Scientist: The target is a cysteine-rich CPCC domain-containing protein from Bacillota, possibly just one domain of it, and the binder is a nanobody.

Target sequence: MKKYQCPCCGYFTYNVPANEDCGYICPVCFWENDPFIASDNESSDSNHGITLKEAKLNFSTFGACEKEMVCYVRLPRDDEKEIS

Starting design: EVQLVESGGGVVQPGGSLRLSCAASGFTIGDYHTYWYRQAAGIERELIAAIKTSGSTFYVDSVKGRFTISRDNSENTMYLQMNSLRAEDTGLYYCARQDQIIIRGRLIRLNQFSWGQGTLVTVSS

Co-folded model of the target and the binder:
């Protein structure tokens, strides 16, 4: 089955493209997909008001889109690291 | 107990309209993200529309401009107004609630949904 990239962490955790989904939660970074944001600098009310730019930095720093989610994420699987 | 009950499905000609209802019990519908999905024969369920707790609405491209999702909190009911129906809209229509929990006062949504039983929509001449 084809997988698509999470907009936050970049791993292939999505079953549909991000622009065709509302509400899916990435298991690797815990970003809740929000098709309403138009840019990386727009605040996401689905993600407690953070921007995608902030979420990407957070993931690279401590492994989740928000610090509070660190205990709920998992490492990406091998099949999530590349196009299958 | 959490329940969602769809109604309003039926047989309609192309170009016609139907209004689906999703009556919720066991929870307050406005406190959750809620969704309409459809399932055509031989295909997995697909999202067609969503309404956030904020009232923001999302539609997939195939239904934009034809379908309208709405909610009436006083009746604890979500609706899908379907206009300009096409044969490709035929399928079983489900409403769904995205499950959520509160941890330390923070609302966290899950990849788990509570589903209704579905209501059948058939578009044929």
């Amino acid at each position: 089955m084809k997988k698509y990239q999470c907009p936050c962490c970049g791993y292939f955790t999505y079953n549909v493209p991000a622009n065709e989904d509302c509400g899916y939660i990435c298991p690797v970074c815990f970003w809740e997909n929000d098709p309403f944001i138009a840019s990386d600098n727009e605040s996401s009310d689905s993600n407690h008001g953070i921007t995608l730019k902030e979420a990407k930095l957070n993931f690279s720093t401590f492994g989740a889109c928000e610090k509070e989610m660190v205990c709920y994420v998992r490492l990406p699987r091998d099949d999530e690291k590349e196009i299958s | 107990e959490v329940q969602l009950v769809e109604s309003g499905g039926g047989v309609v000609q192309p170009g016609g309209s139907l209004r689906l209802s999703c009556a919720a019990s066991g929870f307050t519908i406005g406190d959750y993200h809620t969704y309409w999905y459809r399932q055509a024969a031989g295909i997995e369920r697909e999202l067609i529309a969503a309404i956030k707790t904020s009232g923001s609405t999302f539609y997939v491209d195939s239904v934009k401009g034809r379908f309208t999702i709405s909610r009436d909190n006083s009746e604890n009911t979500m609706y899908l107004q379907m206009n300009s129906l096409r044969a490709e809209d035929t399928g079983l229509y489900y409403c769904a609630r995205q499950d959520q929990i509160i941890i330390r006062g923070r609302l966290i949504r899950l990849n788990q949904f509570s589903w209704g039983q579905g209501t059948l929509v058939t578009v044929s001449s």

Numbering runs sequentially along each chain, with no antibody scheme. How does the nanobody sit?

Colleague: Every structure and binding outcome here comes from computation, not measurement. The binder's CDR2 meets acidic target loops: Phe58 lies against Glu20, Asp21, Cys22, Pro35 and Phe36, while Lys52 forms salt bridges with Asp34 and Asp45. In CDR3, Gln98 and Asn111 hydrogen-bond to the backbone of a target strand at Gly23 and Ile25. Binder Arg109 pairs with target Glu32, and Arg106 with target Glu66 and Glu68.

Scientist: What happens with serine 54 to lysine and phenylalanine 58 to methionine in the binder?

Colleague: That design ranks far worse than the start, which remains our reference. No reliable pose emerges. Ser54 only grazes target Asp45, whereas Phe58 covers a broad patch, so losing the ring is a plausible cause, though the edits aren't separated.

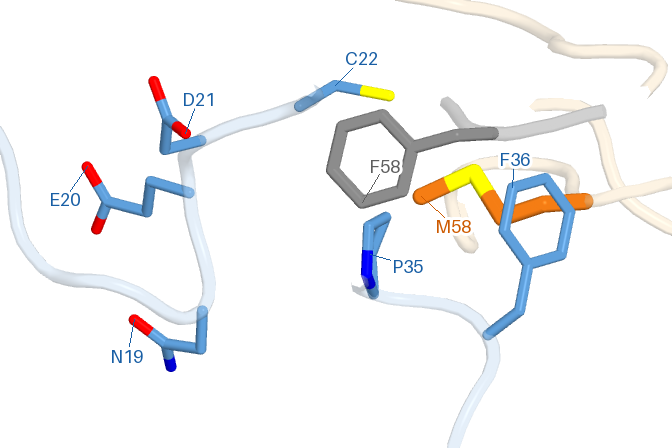
Phenylalanine 58 to methionine near target Glu20, Cys22 and Pro35, with the old side chain gray, the new one orange and target residues blue. Each close-up shows one of several predicted models, with close polar atoms joined by dashes; the text goes by what most predictions agree on, which may be fewer bonds.

Scientist: And asparagine 111 to isoleucine?

Colleague: Predicted affinity is lower. Asn111 rests against target Tyr24 and Ile25 and hydrogen-bonds to the Ile25 backbone. Isoleucine touches target Ile25 and Phe30, but its side chain cannot make that bond, and the nonpolar contact apparently doesn't compensate.

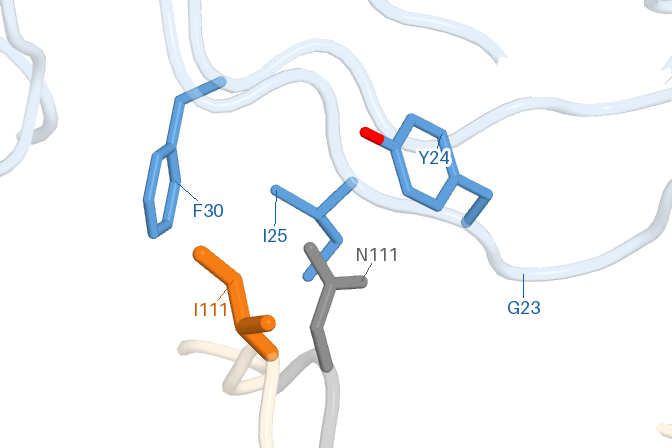
Asparagine 111 to isoleucine, with target Tyr24, Ile25 and Phe30.

Scientist: How about threonine 57 to tyrosine with arginine 109 to isoleucine?

Colleague: The pair is predicted to weaken binding greatly, and the nanobody can't be placed with confidence. Thr57 only brushes target Phe36, while Arg109 has a salt bridge to target Glu32 that isoleucine cannot form. Added bulk, lost charge or both could be responsible.

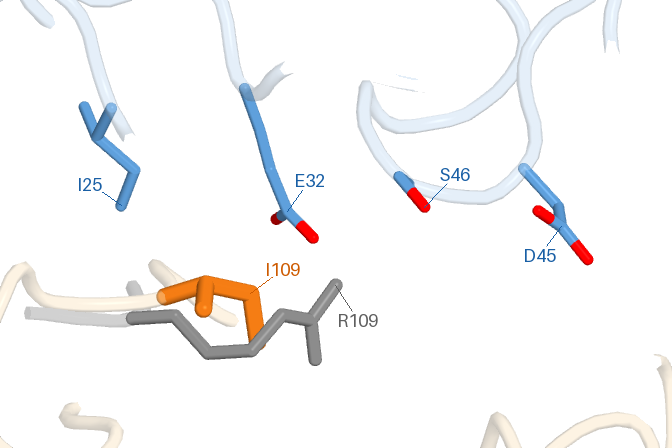
Arginine 109 to isoleucine, with target Ile25 and Glu32.

Scientist: What about tyrosine 35 to glutamine and arginine 109 to glycine?

Colleague: It ranks about the same, so the reference stays. Position 35, in CDR1, loses its contact with target Cys22, and Gly109 hardly reaches target Ile25 and Glu32. Elsewhere, binder Leu47, Ala50 and Lys52 gain packing against target Glu20, Phe36 and Asp45, respectively. That may offset the losses, but the contacts don't fully explain the tolerance.

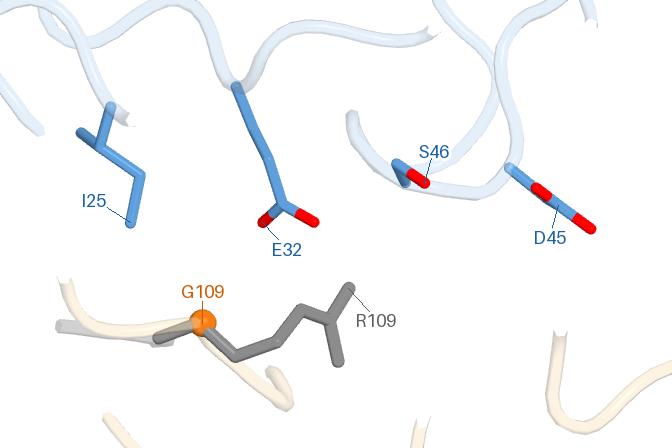
Arginine 109 to glycine, beside target Ile25 and Glu32.

Scientist: Suppose the edits are arginine 106 to glutamine and asparagine 111 to leucine.

Colleague: Predicted affinity is much lower, with no dependable pose. Glutamine lacks the charge that pairs with target Glu66 and Glu68, and leucine lacks the amide that bonds to target Ile25. Their shares of the loss can't be told apart.

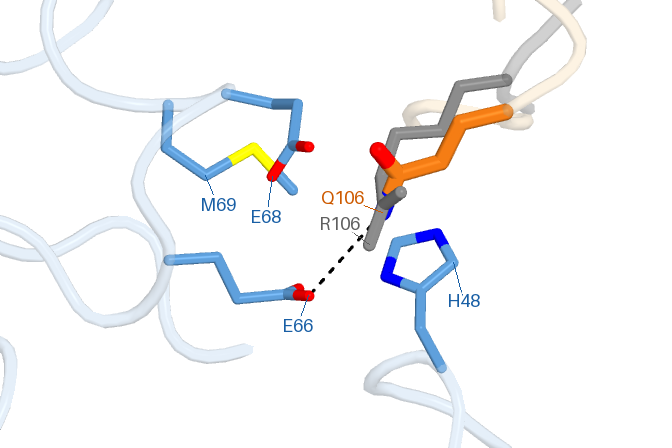
Arginine 106 to glutamine, with target His48, Glu66 and Glu68.

Scientist: And glutamine 98 to serine with arginine 109 to serine?

Colleague: These are predicted to impair binding severely, leaving the pose uncertain. Serine is probably too short to reach the target's Gly23 backbone from position 98, and at 109 it offers no charge to target Glu32. Neither edit is isolated.

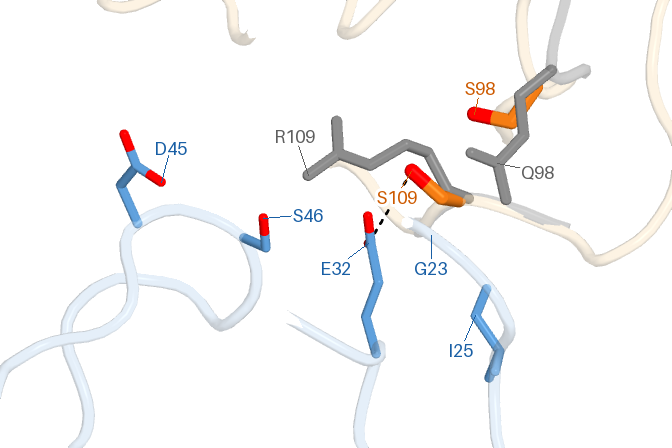
Glutamine 98 to serine and arginine 109 to serine, with target Gly23, Ile25 and Glu32.

Scientist: What does asparagine 111 to isoleucine do alongside glutamine 112 to glutamate?

Colleague: The design ranks worse, as with Ile111 alone. The isoleucine lies against target Ile25, Pro27 and Phe30, again without the backbone hydrogen bond. Position 112 makes no lasting target contact as either residue, and glutamate doesn't rescue the design.

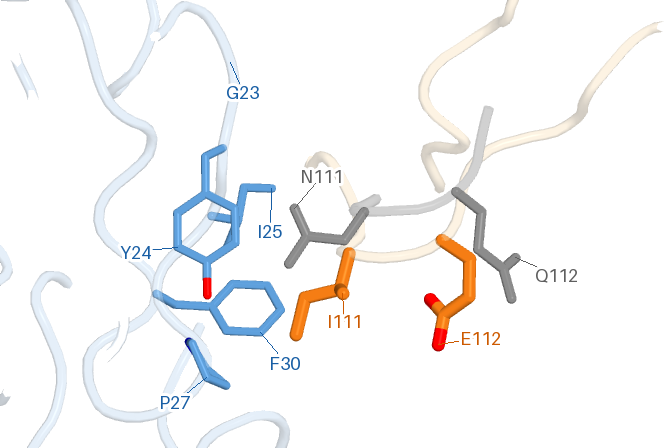
Asparagine 111 to isoleucine and glutamine 112 to glutamate, with target Ile25, Pro27 and Phe30.

Scientist: And arginine 109 to valine by itself?

Colleague: It is predicted to weaken binding. Valine touches target Ile25 and Glu32 but forms no salt bridge. Binder Lys52 switches from target Asp34 and Asp45 to Glu32, and binder His33 loses its hydrogen bond to that glutamate. In this setting, removing one charge seems to rearrange the surrounding polar network.

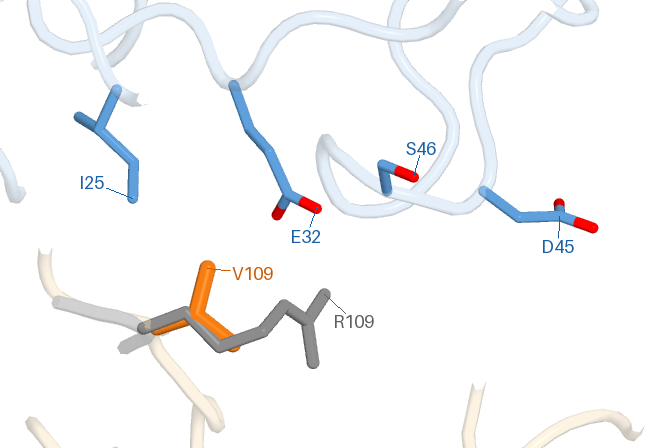
Arginine 109 to valine, with target Ile25, Glu32 and Asp45.

Scientist: How do serine 54 to arginine and phenylalanine 58 to lysine fare?

Colleague: They rank far worse, and no trustworthy pose results. Positive charges might seem suited to target Asp45, Glu20 and Asp21, but Phe58 also covers target Cys22, Pro35 and Phe36. A flexible, charged chain probably replaces that flat ring poorly, though Arg54 may contribute.

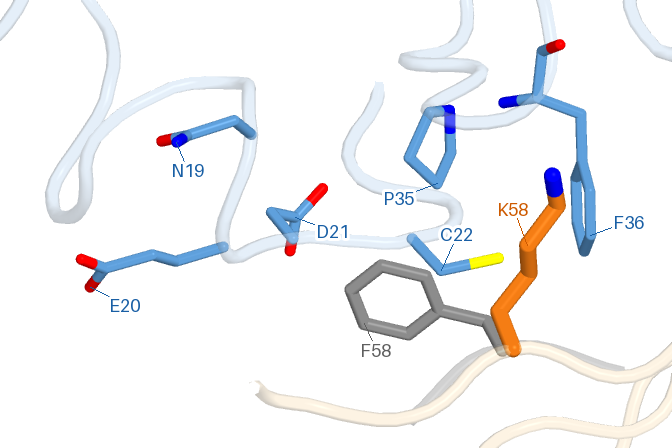
Phenylalanine 58 to lysine, with the variant laid onto the earlier design's pose near target Glu20, Asp21, Cys22 and Pro35.

Scientist: What about glutamine 98 to arginine?

Colleague: That edit is predicted to strengthen binding greatly, and this design becomes the reference. Arginine keeps the hydrogen bond to the target's Gly23 backbone and adds packing against that residue. Its length probably helps it lie along the strand, and its charge may suit the acidic surroundings. Binder Lys52 also gains contact with target Cys22, although Phe58 loses its packing with target Phe36, and Arg109 its packing with target Glu32.

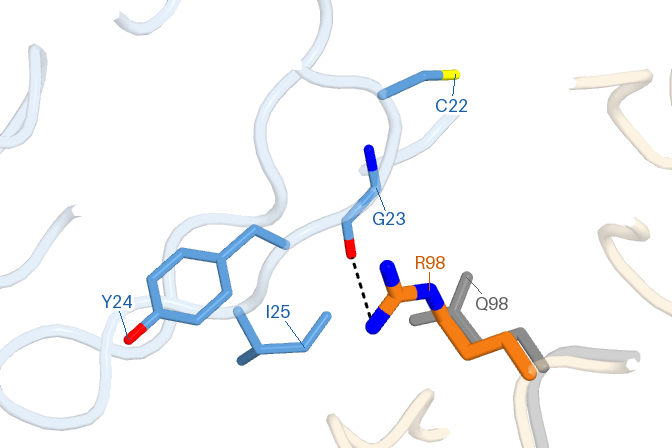
Glutamine 98 to arginine, with target Cys22, Gly23, Tyr24 and Ile25.

Scientist: From there, what about tyrosine 35 to leucine and phenylalanine 58 to arginine?

Colleague: Predicted affinity is far lower, and the binder has no convincing placement. In the reference, Tyr35 hydrogen-bonds to the target's Cys22 backbone, which a leucine side chain cannot do. Arg58 takes away the ring beside target Cys22 and Pro35, so both edits may undermine the same patch.

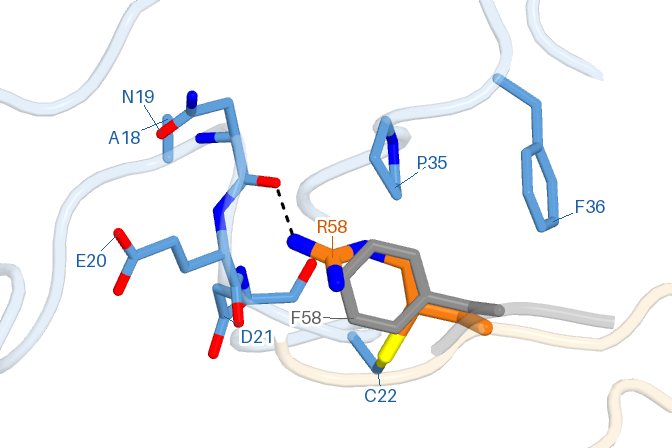
Phenylalanine 58 to arginine, with target Glu20, Asp21, Cys22 and Pro35.

Scientist: And leucine 107 to isoleucine with glutamine 112 to glutamate?

Colleague: Together they are predicted to improve binding, and both are carried forward. Leu107 only skims target His48 in the reference, while Ile107 recovers the backbone hydrogen bond seen at the start. Binder Arg109 regains its packing with target Glu32, though Arg106 loses its hydrogen bond to His48. Glu112 has no persistent target contact. Either edit might act by adjusting the shape of CDR3.

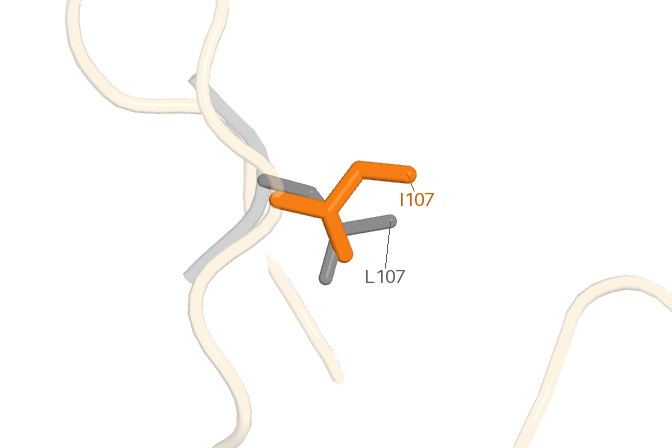
Leucine 107 to isoleucine, with no target residue close enough to be drawn.

Scientist: What follows from serine 54 to isoleucine and arginine 106 to leucine?

Colleague: Predicted affinity is higher, making this the new reference. Ile54 settles against target Asp45, which serine scarcely reaches. Leu106 gives up the salt bridges to target Glu66 and Glu68 but still rests on His48 and Glu68. Salt bridges must repay the cost of shedding water, so packing may serve well enough here. The gain belongs to the pair.

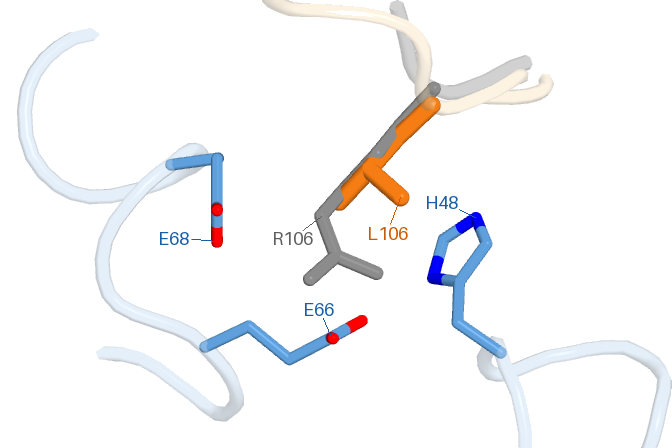
Arginine 106 to leucine, with target His48, Glu66 and Glu68.

Scientist: What does phenylalanine 58 to lysine do alone?

Colleague: It ranks far worse. Lysine hydrogen-bonds to the target's Asn19 backbone and still touches Cys22 and Pro35, but loses the packing against Glu20 and Asp21. With position 58 isolated, the likely lesson is that this loop favors a broad aromatic face despite its acidity.

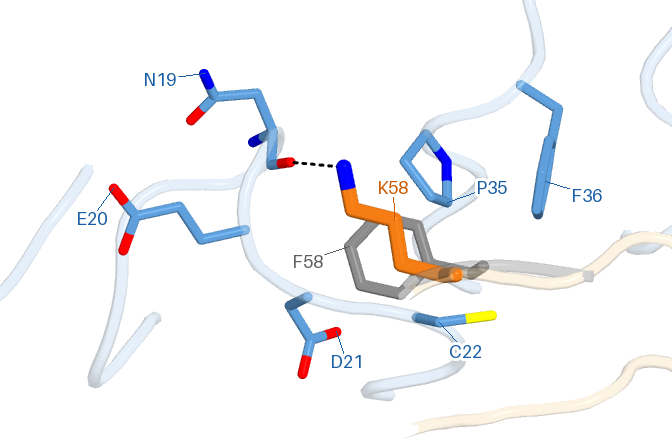
Phenylalanine 58 to lysine, with target Asn19, Glu20, Asp21, Cys22 and Pro35.

Scientist: And asparagine 111 to tyrosine?

Colleague: This is predicted to impair binding sharply. Tyrosine loses the hydrogen bond to the target's Ile25 backbone and only grazes Tyr24, Ile25 and Phe30. Binder Tyr35 also loses its hydrogen bond to target Cys22, and Arg98 its packing with target Gly23. As with isoleucine, a small amide seems to fit this strand better.

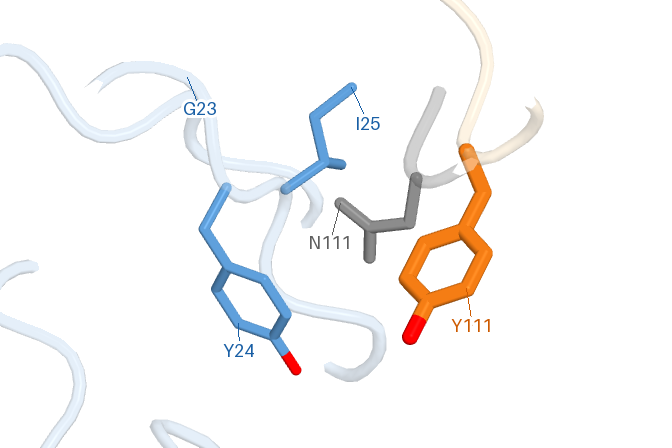
Asparagine 111 to tyrosine, with target Gly23, Tyr24 and Ile25.

Scientist: How about isoleucine 101 to phenylalanine and leucine 106 to aspartate?

Colleague: Predicted affinity is much lower. Position 101 loses its faint contact with target Tyr72, and position 106 leaves target His48 and Glu68. Binder Ile107 loses its bond to His48, and Ile108 comes off target Phe30 and Met69. Repulsion between aspartate and the target's glutamates could be displacing the loop, although Phe101 may also disturb it.

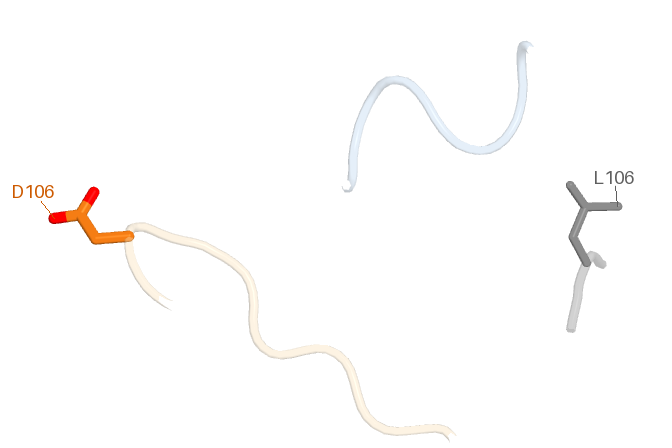
Leucine 106 to aspartate, with the old binder laid onto the new pose and no target residue close enough to be drawn.

Scientist: What about serine 56 to threonine with arginine 109 to glutamine?

Colleague: The pair is predicted to weaken binding greatly. Threonine touches target Phe36 just as serine does. Glutamine lies against target Ile25 and Glu32 without the salt bridge, and binder Tyr35 loses its bond to target Cys22. The missing charge is a reasonable suspect, but the tolerated design containing Gly109 suggests its value depends on context.

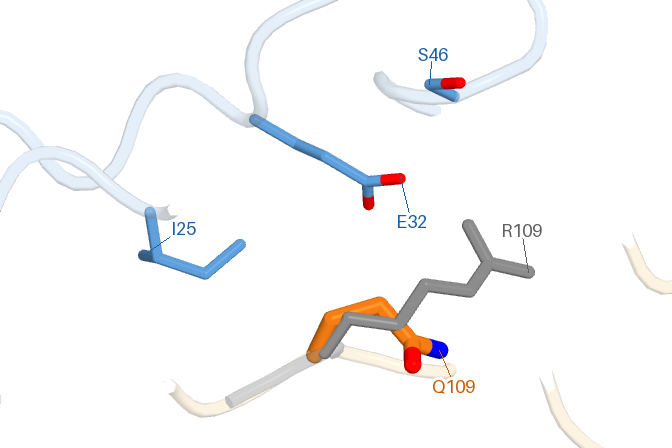
Arginine 109 to glutamine, with target Ile25, Glu32 and Ser46.

Scientist: And isoleucine 107 to leucine with leucine 110 to valine?

Colleague: Predicted affinity is essentially unchanged, and the reference stays. Position 107 keeps its hydrogen bond to target His48, made through the binder's backbone, and either residue at 110 only brushes target Ile25. This hints that isoleucine at 107 isn't needed to keep the earlier gain.

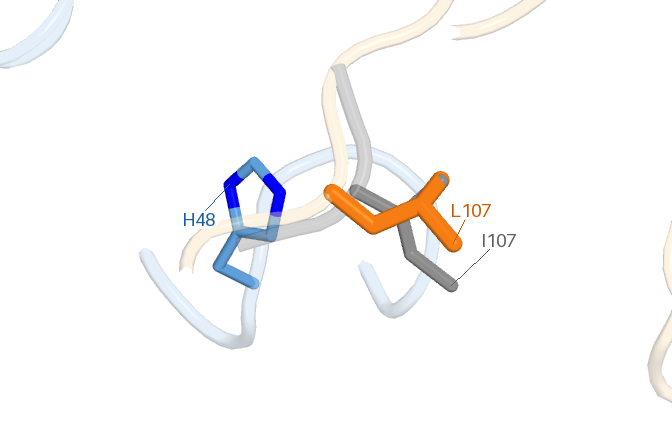
Isoleucine 107 to leucine, beside target His48.

Scientist: What happens with lysine 52 to isoleucine and isoleucine 107 to tyrosine?

Colleague: The design ranks about level, so neither edit is kept. Tyr107 preserves the backbone bond to target His48. Ile52 still touches target Phe36 but gives up Cys22, the salt bridges to Asp34 and Asp45, and a hydrogen bond to Ser46. Binder Arg109 gains packing with target Ile25, yet the contacts don't really explain why those losses cost so little.

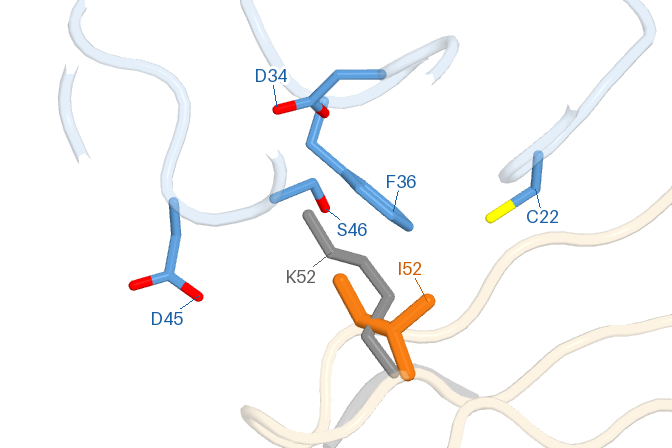
Lysine 52 to isoleucine, with target Asp34, Phe36, Asp45 and Ser46.

Scientist: Which design is best overall?

Colleague: The one combining glutamine 98 to arginine, leucine 107 to isoleucine, glutamine 112 to glutamate, serine 54 to isoleucine and arginine 106 to leucine. It ranks far better than the start, and its interface is predicted with confidence.

Final design: EVQLVESGGGVVQPGGSLRLSCAASGFTIGDYHTYWYRQAAGIERELIAAIKTIGSTFYVDSVKGRFTISRDNSENTMYLQMNSLRAEDTGLYYCARRDQIIIRGLIIRLNEFSWGQGTLVTVSS

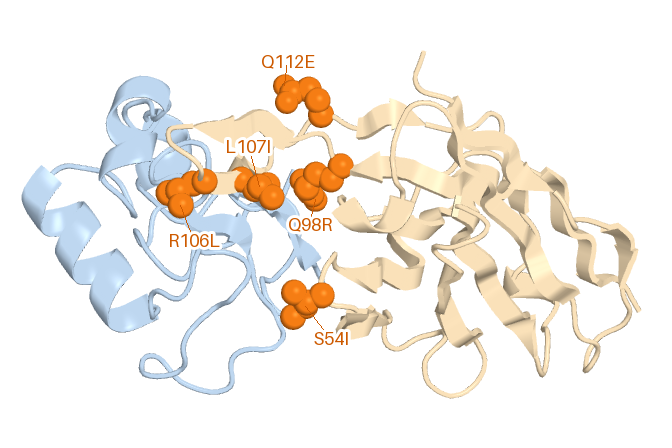
The whole final complex, with the target pale blue, the binder pale orange and side chains that differ from the start as orange spheres.

Scientist: So what does this target want from a binder?

Colleague: The predictions favor hydrogen bonds to the backbone of the target strand from Cys22 to Ile25, supplied by binder Tyr35, a long arginine at 98 and a small asparagine at 111. Arg98 is the only gain traced to a single edit. They also favor phenylalanine at 58, spread over target Glu20 to Cys22 and Pro35, and usually arginine at 109, facing target Glu32.

Aliphatic side chains at binder positions 54 and 106 are favored as a pair, with Ile108 retained against target Phe30 and Met69. Position 107 bonds through its backbone and appears to accept several side chains, while the salt bridges from 52 and 106 look dispensable in the combinations seen.

The predictions argue against replacing the ring at 58 with a positive charge, putting hydrophobic or bulky residues at 111 and, less certainly, placing an acid at 106. Although the target surface is acidic, positive charge is favored only where the side chain also fits.